# Reshaping a nanobody against a Xylella fastidiosa phage tail assembly protein

A phenylalanine on a helix of the target, a phage tail assembly protein from Xylella fastidiosa, sat among hydrophobic side chains from the nanobody's framework and CDRs. All structures and binding outcomes described here were computed, and none was measured in an experiment.

Target sequence: MTGPTTDTPYLREAEGGVRITFASPVSINGTTVNELWMREPTAGDMKRSFALPGNEGERELRIFSNLLEVAPEALETFSLRNYKRLQEAFLIFIE

Starting nanobody: DVQLVESGGGLVQPGGSLRLSCAASGFTFIVLFMGWFRQAPGKEREFIGAIIIETGALFYAVSVKGRFTISRDNSKNTLYLQMNSLRPEDTAVYYCAAMAFSRETLKSKDYWGQGTLVTVSS

Structure prediction before any mutation:
């Protein structure tokens, strides 16, 4: 069953990951998009994030960068509203 | 907040064994990892090993693989580090760490214990 949750209609489980519709378009390497797909994290993804130095924010960006296949610099330009949607998508996989 | 308290450090002879414990409390978060780091005087903090809480998968640094073992008890509130075949270069302050995710703030956060000293010397 793929579809939005009651609290997060902009998130849809699809293709073994989560499709995220943004509140406003985001720029990825010069291309404007309205959604991204976050793949399910593997044990390896999580291990690499834990073993590397950096603060919590830097670690989170590395996790999202790998799961979305988007450079961390692009993610840093997201509005807070759009960035929160990434965090909510990630929560789906760890509950 | 998650609180981590290490214990079990001390003085041990080369070739000896020691078991460290890390008691964890404050489970208002989703804990993703628990693990061990160490810091010798004048050196950077070094990753030792970790367990992914959801899957039980274990990871170890090359420097300790085969000598150190991480485990959890049935309560899931205590993490252990069994250290065997200890060497003088294992002398360090050992820290328990956890990476957790807050449902309330939607942010990840790292938690660290205060550390326990392990000295390997004759």

Numbering is sequential along each chain and follows no antibody scheme. The phenylalanine, target F50, met binder F33, F37, F47, A50 and M99. Each trial made replacements in the working design, the best variant so far, and was compared with it.

## Trial 1: G35F and L106N

G35F in CDR1 and L106N in CDR3 made a far poorer predicted binder. G35 had grazed target F50, while L106 had rested against target K84, Q87 and E88, its backbone hydrogen bonding to Q87. The variant could not be placed reliably, so crowding near F50 and lost hydrophobic packing are only possible explanations.

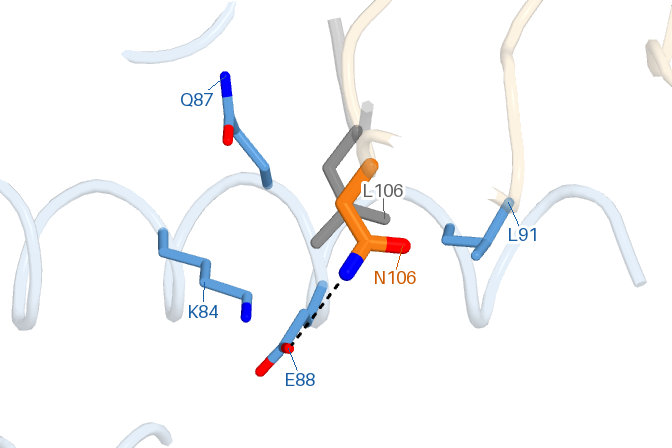
L106N, with the old side chain gray, the new one orange, and target K84, Q87, E88 and L91 blue. These views use one predicted model apiece and draw its polar contacts as dashes; some don't hold up in repeat predictions, and the text doesn't count them.

## Trial 2: K107R and S108I

With K107R and S108I in CDR3, the nanobody outperformed the start in silico and became the working design. Both old residues had only brushed target E60. R107 now formed a salt bridge with it, and I108 packed against it. A glutamate offers both a charged tip and a short hydrocarbon stem, so either replacement could have helped.

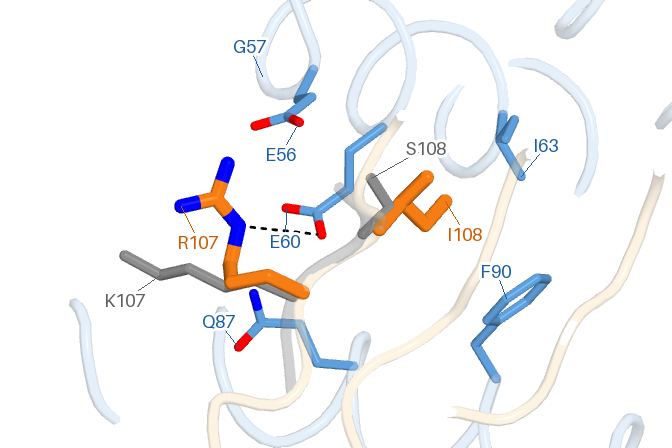
K107R and S108I near target E56, E60, I63 and Q87.

## Trial 3: I30Y and D110R

I30Y in CDR1 and D110R in CDR3 left predicted binding about the same and were not kept. Y30 leaned on target I94 as isoleucine had. R110 gave up aspartate's contacts with target E56 and salt bridge to target R59, placing like charges together, and binder I108 lost its packing on target E60. New hydrogen bonds to the backbone of target F50 and L52, plus packing against F50 and R59, may have compensated.

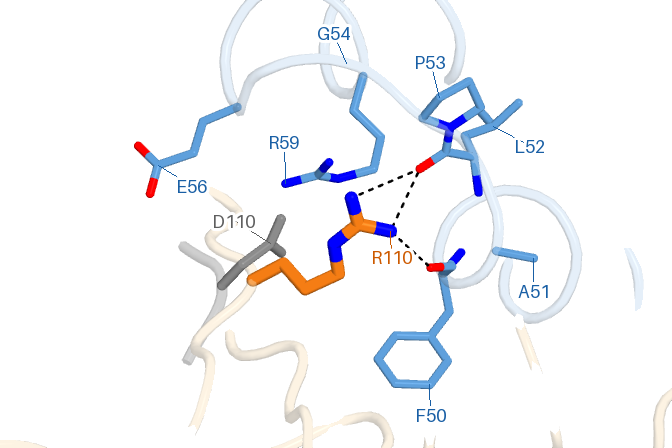
D110R near target F50, L52, E56 and R59.

## Trial 4: R107K and I108H

The CDR3 pair R107K and I108H underperformed in silico. It replaced both the arginine that bridged to target E60 and the isoleucine that lay against it. Lysine keeps the charge with less reach, and histidine is more polar than isoleucine, but no dependable model showed which mattered.

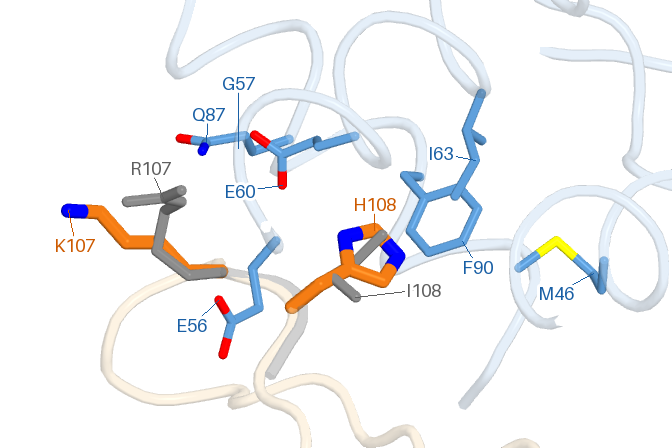
R107K and I108H near target E56, E60, I63 and Q87.

## Trial 5: I30W and R107Y

Combining I30W in CDR1 with R107Y in CDR3 gave a far poorer predicted binder. Tryptophan added bulk where isoleucine had met target I94, and tyrosine could not supply the salt bridge to target E60. The modelled complex was too uncertain to reveal new contacts.

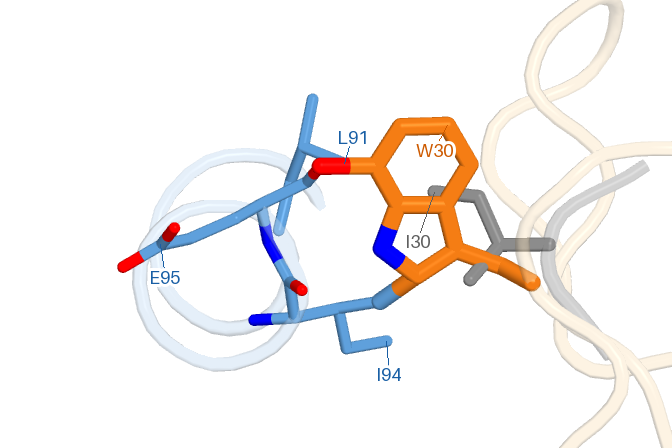
I30W near target L91, I94 and E95.

## Trial 6: F59I

F59I in CDR2 roughly matched the working design in silico, so F59 stayed. Both side chains lay against target K47, suggesting that this contact does not require an aromatic ring.

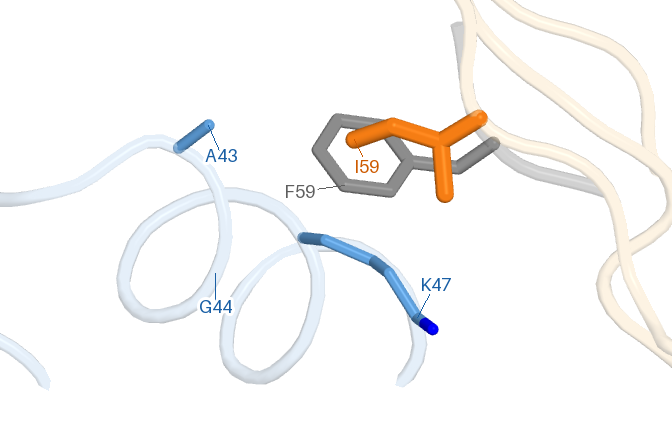
F59I near target A43, G44 and K47.

## Trial 7: I52L

I52L in CDR2 produced a far better predicted binder and was carried forward. Leucine touched target A43 just as isoleucine had, but the binder's framework gained packing, F37 with target A51 and F47 with target K47. Moving the side chain's branch point outward may have let the nanobody settle more snugly on this helix.

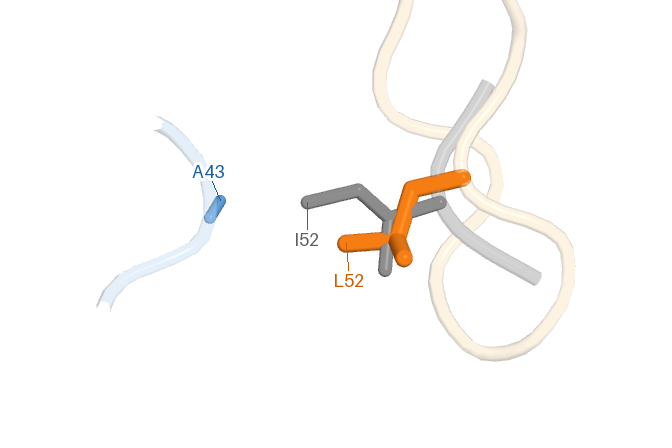
I52L beside target A43.

## Trial 8: R107L

On its own, R107L in CDR3 underperformed in silico. In the working design R107 now only skimmed target E60 and Q87, and leucine did likewise. Direct contacts do not explain the loss, though a longer-range attraction to E60 might.

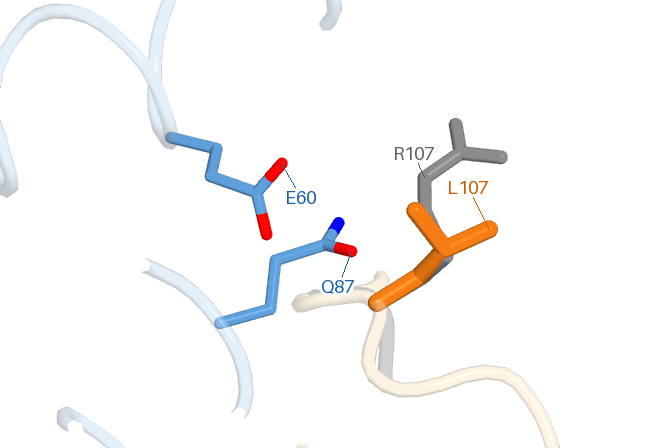
R107L near target E60 and Q87.

## Trial 9: A98L and F101D

A98L and F101D, both in CDR3, yielded a far poorer predicted binder. Position 98 stayed at the fringe of target F50. F101 had covered target F90, L91 and I94, whereas aspartate no longer reached F90, and binder F47 lost its contact with target K47. A charge on this hydrophobic patch was probably costly, although A98L may have contributed.

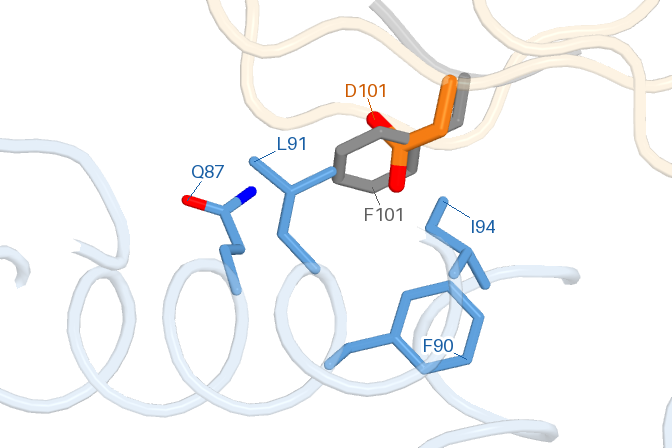
F101D near target F90, L91 and I94.

## Trial 10: F29E and K109L

F29E in CDR1 and K109L in CDR3 made a better predicted binder, and both were retained. Position 29 had no persistent target contact in either form, and position 109 remained barely within reach of target E56. The contacts leave this gain unexplained.

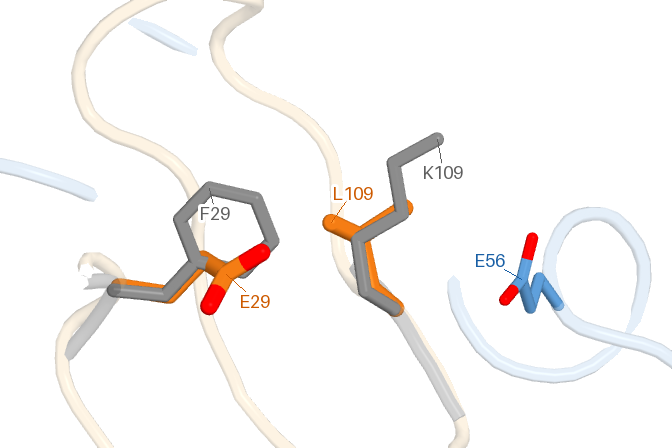
F29E and K109L, shown with target E56.

## Trial 11: L106I and D110A

The CDR3 replacements L106I and D110A underperformed by a wide margin in silico. I106 held on to target Q87 and E88 but lost K84. A110 kept the backbone hydrogen bond to target E56 but lost the packing there and the salt bridge to target R59. Since both backbone bonds survived, the side-chain losses are the likelier cause.

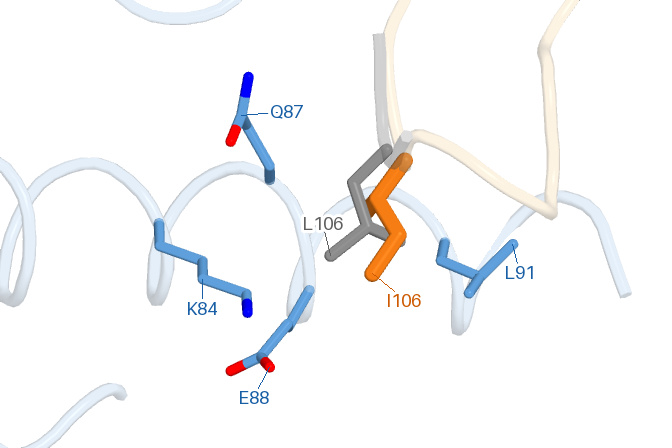
L106I near target K84, Q87 and E88.

## Trial 12: F101T and R103H

With F101T and R103H in CDR3, the nanobody was a poorer predicted binder. The small threonine retained target I94 but lost F90 and L91. H103 traded a salt bridge with target E95 for packing against L91 and a hydrogen bond to the I94 backbone, apparently too little compensation. Binder L106 also lost its backbone bond to target Q87.

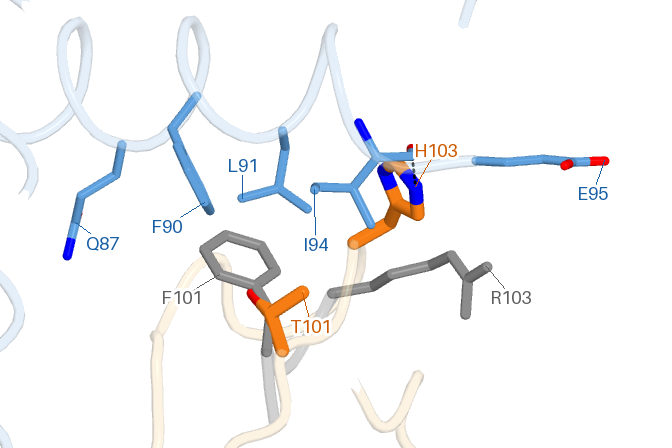
F101T and R103H near target F90, L91, I94 and E95.

## Trial 13: A50I

A50I in CDR2 underperformed the working design in silico. Alanine had touched target F50, and isoleucine reached target K47 as well, but binder F47 lost its hold on F50. The larger side chain may have displaced a useful neighbour.

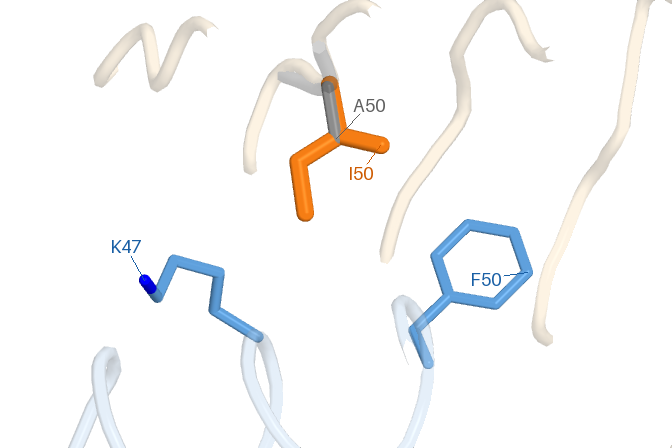
Binder A50I near target K47 and F50.

## Trial 14: F33L and E54R

Together, F33L in CDR1 and E54R in CDR2 outperformed the working design in silico and were adopted. L33 kept target M46 and F50 while releasing K47. E54 had lacked a stable partner, whereas R54 lay against target I94 and hydrogen bonded to the backbone of target F93, I94 and E95. Arginine plausibly suits this acidic chain end better than glutamate, but neither replacement was tested alone.

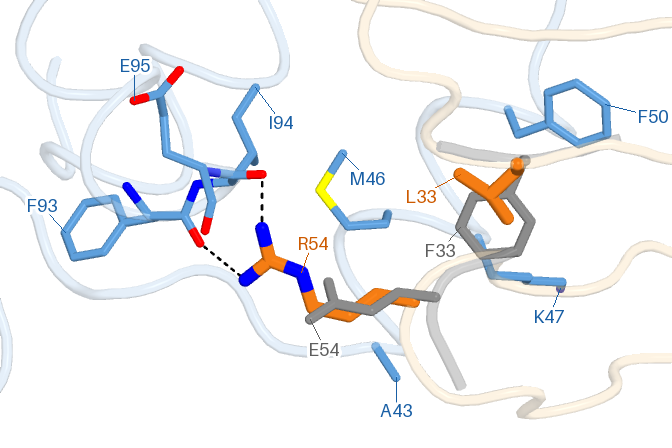
F33L and E54R with target M46, K47, F50, F93, I94 and E95.

## Trial 15: F59L and M99F

F59L in CDR2 with M99F in CDR3 gave a far poorer predicted binder. L59 kept target K47 but lost A43, while F99 added target S49 to methionine's partners, F50 and R59. Elsewhere, gains included the salt bridge from binder R107 to target E60, but binder R54 and I108 lost packing on target I94 and I63, respectively. The rigid ring may have shifted the fit, though F59L could share responsibility.

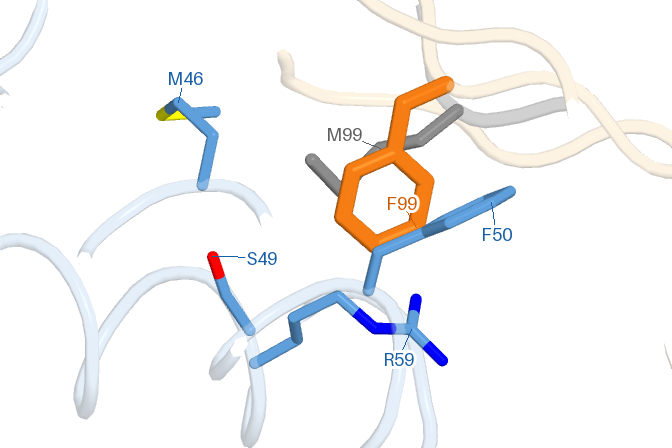
M99F near target S49, F50 and R59.

## Trial 16: M34T and R54S

M34T in CDR1 and R54S in CDR2 made little difference to predicted binding and were set aside. Position 34 scarcely met target F50 in either form. Serine lost all of arginine's contacts with target F93, I94 and E95, suggesting that they were dispensable. The earlier gain may have owed more to removing glutamate or to F33L.

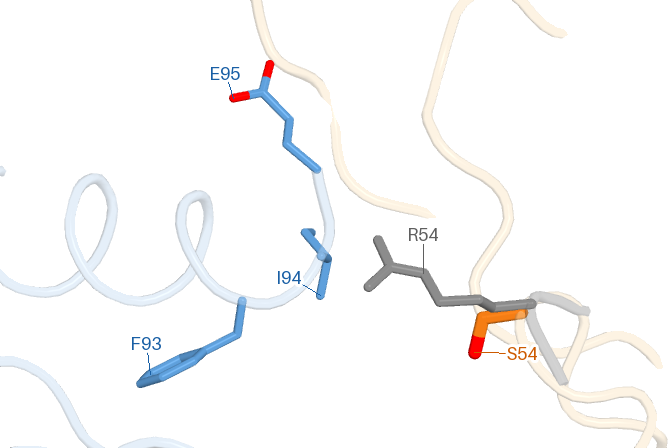
R54S near target F93, I94 and E95.

## Trial 17: L33W and R107N

L33W in CDR1 and R107N in CDR3 underperformed heavily in silico. W33 kept target F50 but lost M46, and N107 remained peripheral to target E60 and Q87, now without a charge. Binder L52 gained contact with target F50, yet framework F37 lost target F50 and A51, and framework F47 lost target K47. Tryptophan may have wedged the framework away, with the lost charge possibly adding to the cost.

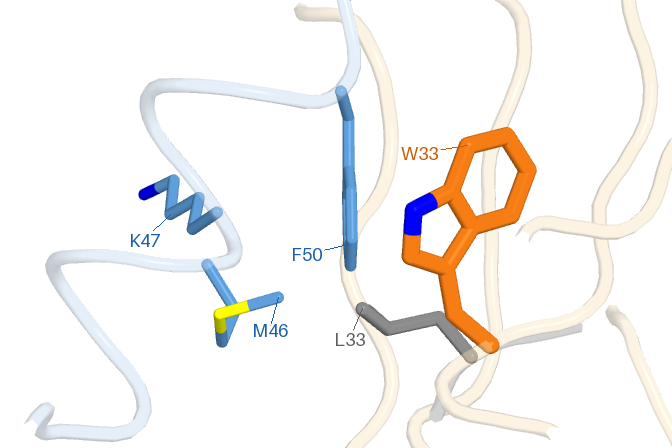
L33W near target M46, K47 and F50.

## The final design

The best design came from trial 14 and was a far better predicted binder than the start, with a confidently modelled interface. It carried F29E, F33L, I52L, E54R, K107R, S108I and K109L.

Final sequence: DVQLVESGGGLVQPGGSLRLSCAASGFTEIVLLMGWFRQAPGKEREFIGAILIRTGALFYAVSVKGRFTISRDNSKNTLYLQMNSLRPEDTAVYYCAAMAFSRETLRILDYWGQGTLVTVSS

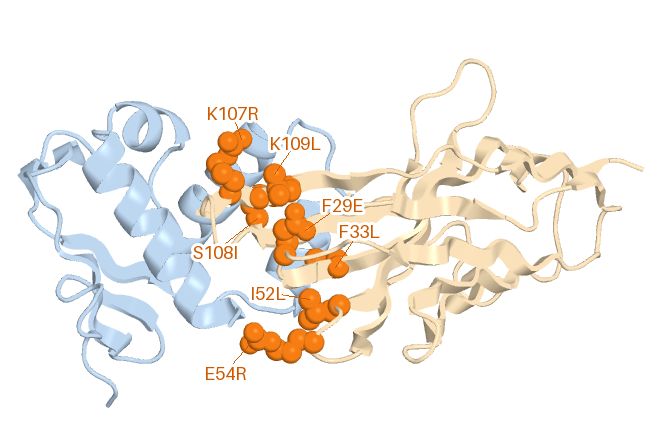
The final complex, with the target pale blue, the binder pale orange and side chains that differ from the start as orange spheres.

## What this target wants from a binder

The predictions favored a closely fitted hydrophobic surface around the target helix bearing F50, built from binder L33, F37, F47, A50, L52 and M99. Single replacements supported leucine over isoleucine at 52 and a small residue at 50, while 59 accepted phenylalanine or isoleucine. Variants with added bulk at 33, 35 or 99 fared badly, although each carried another replacement.

In CDR3, the favored designs set F101 against target F90, L91 and I94, L106 along target K84, Q87 and E88, and I108 against target E60 and I63. They also matched charges, with binder R103 near target E95, R107 near target E60 and D110 near target R59, though arginine at 110 was tolerated alongside I30Y. The predictions argued against removing the charge at 107 and, from paired replacements only, against small polar residues at 101, alanine at 110, or asparagine or isoleucine at 106.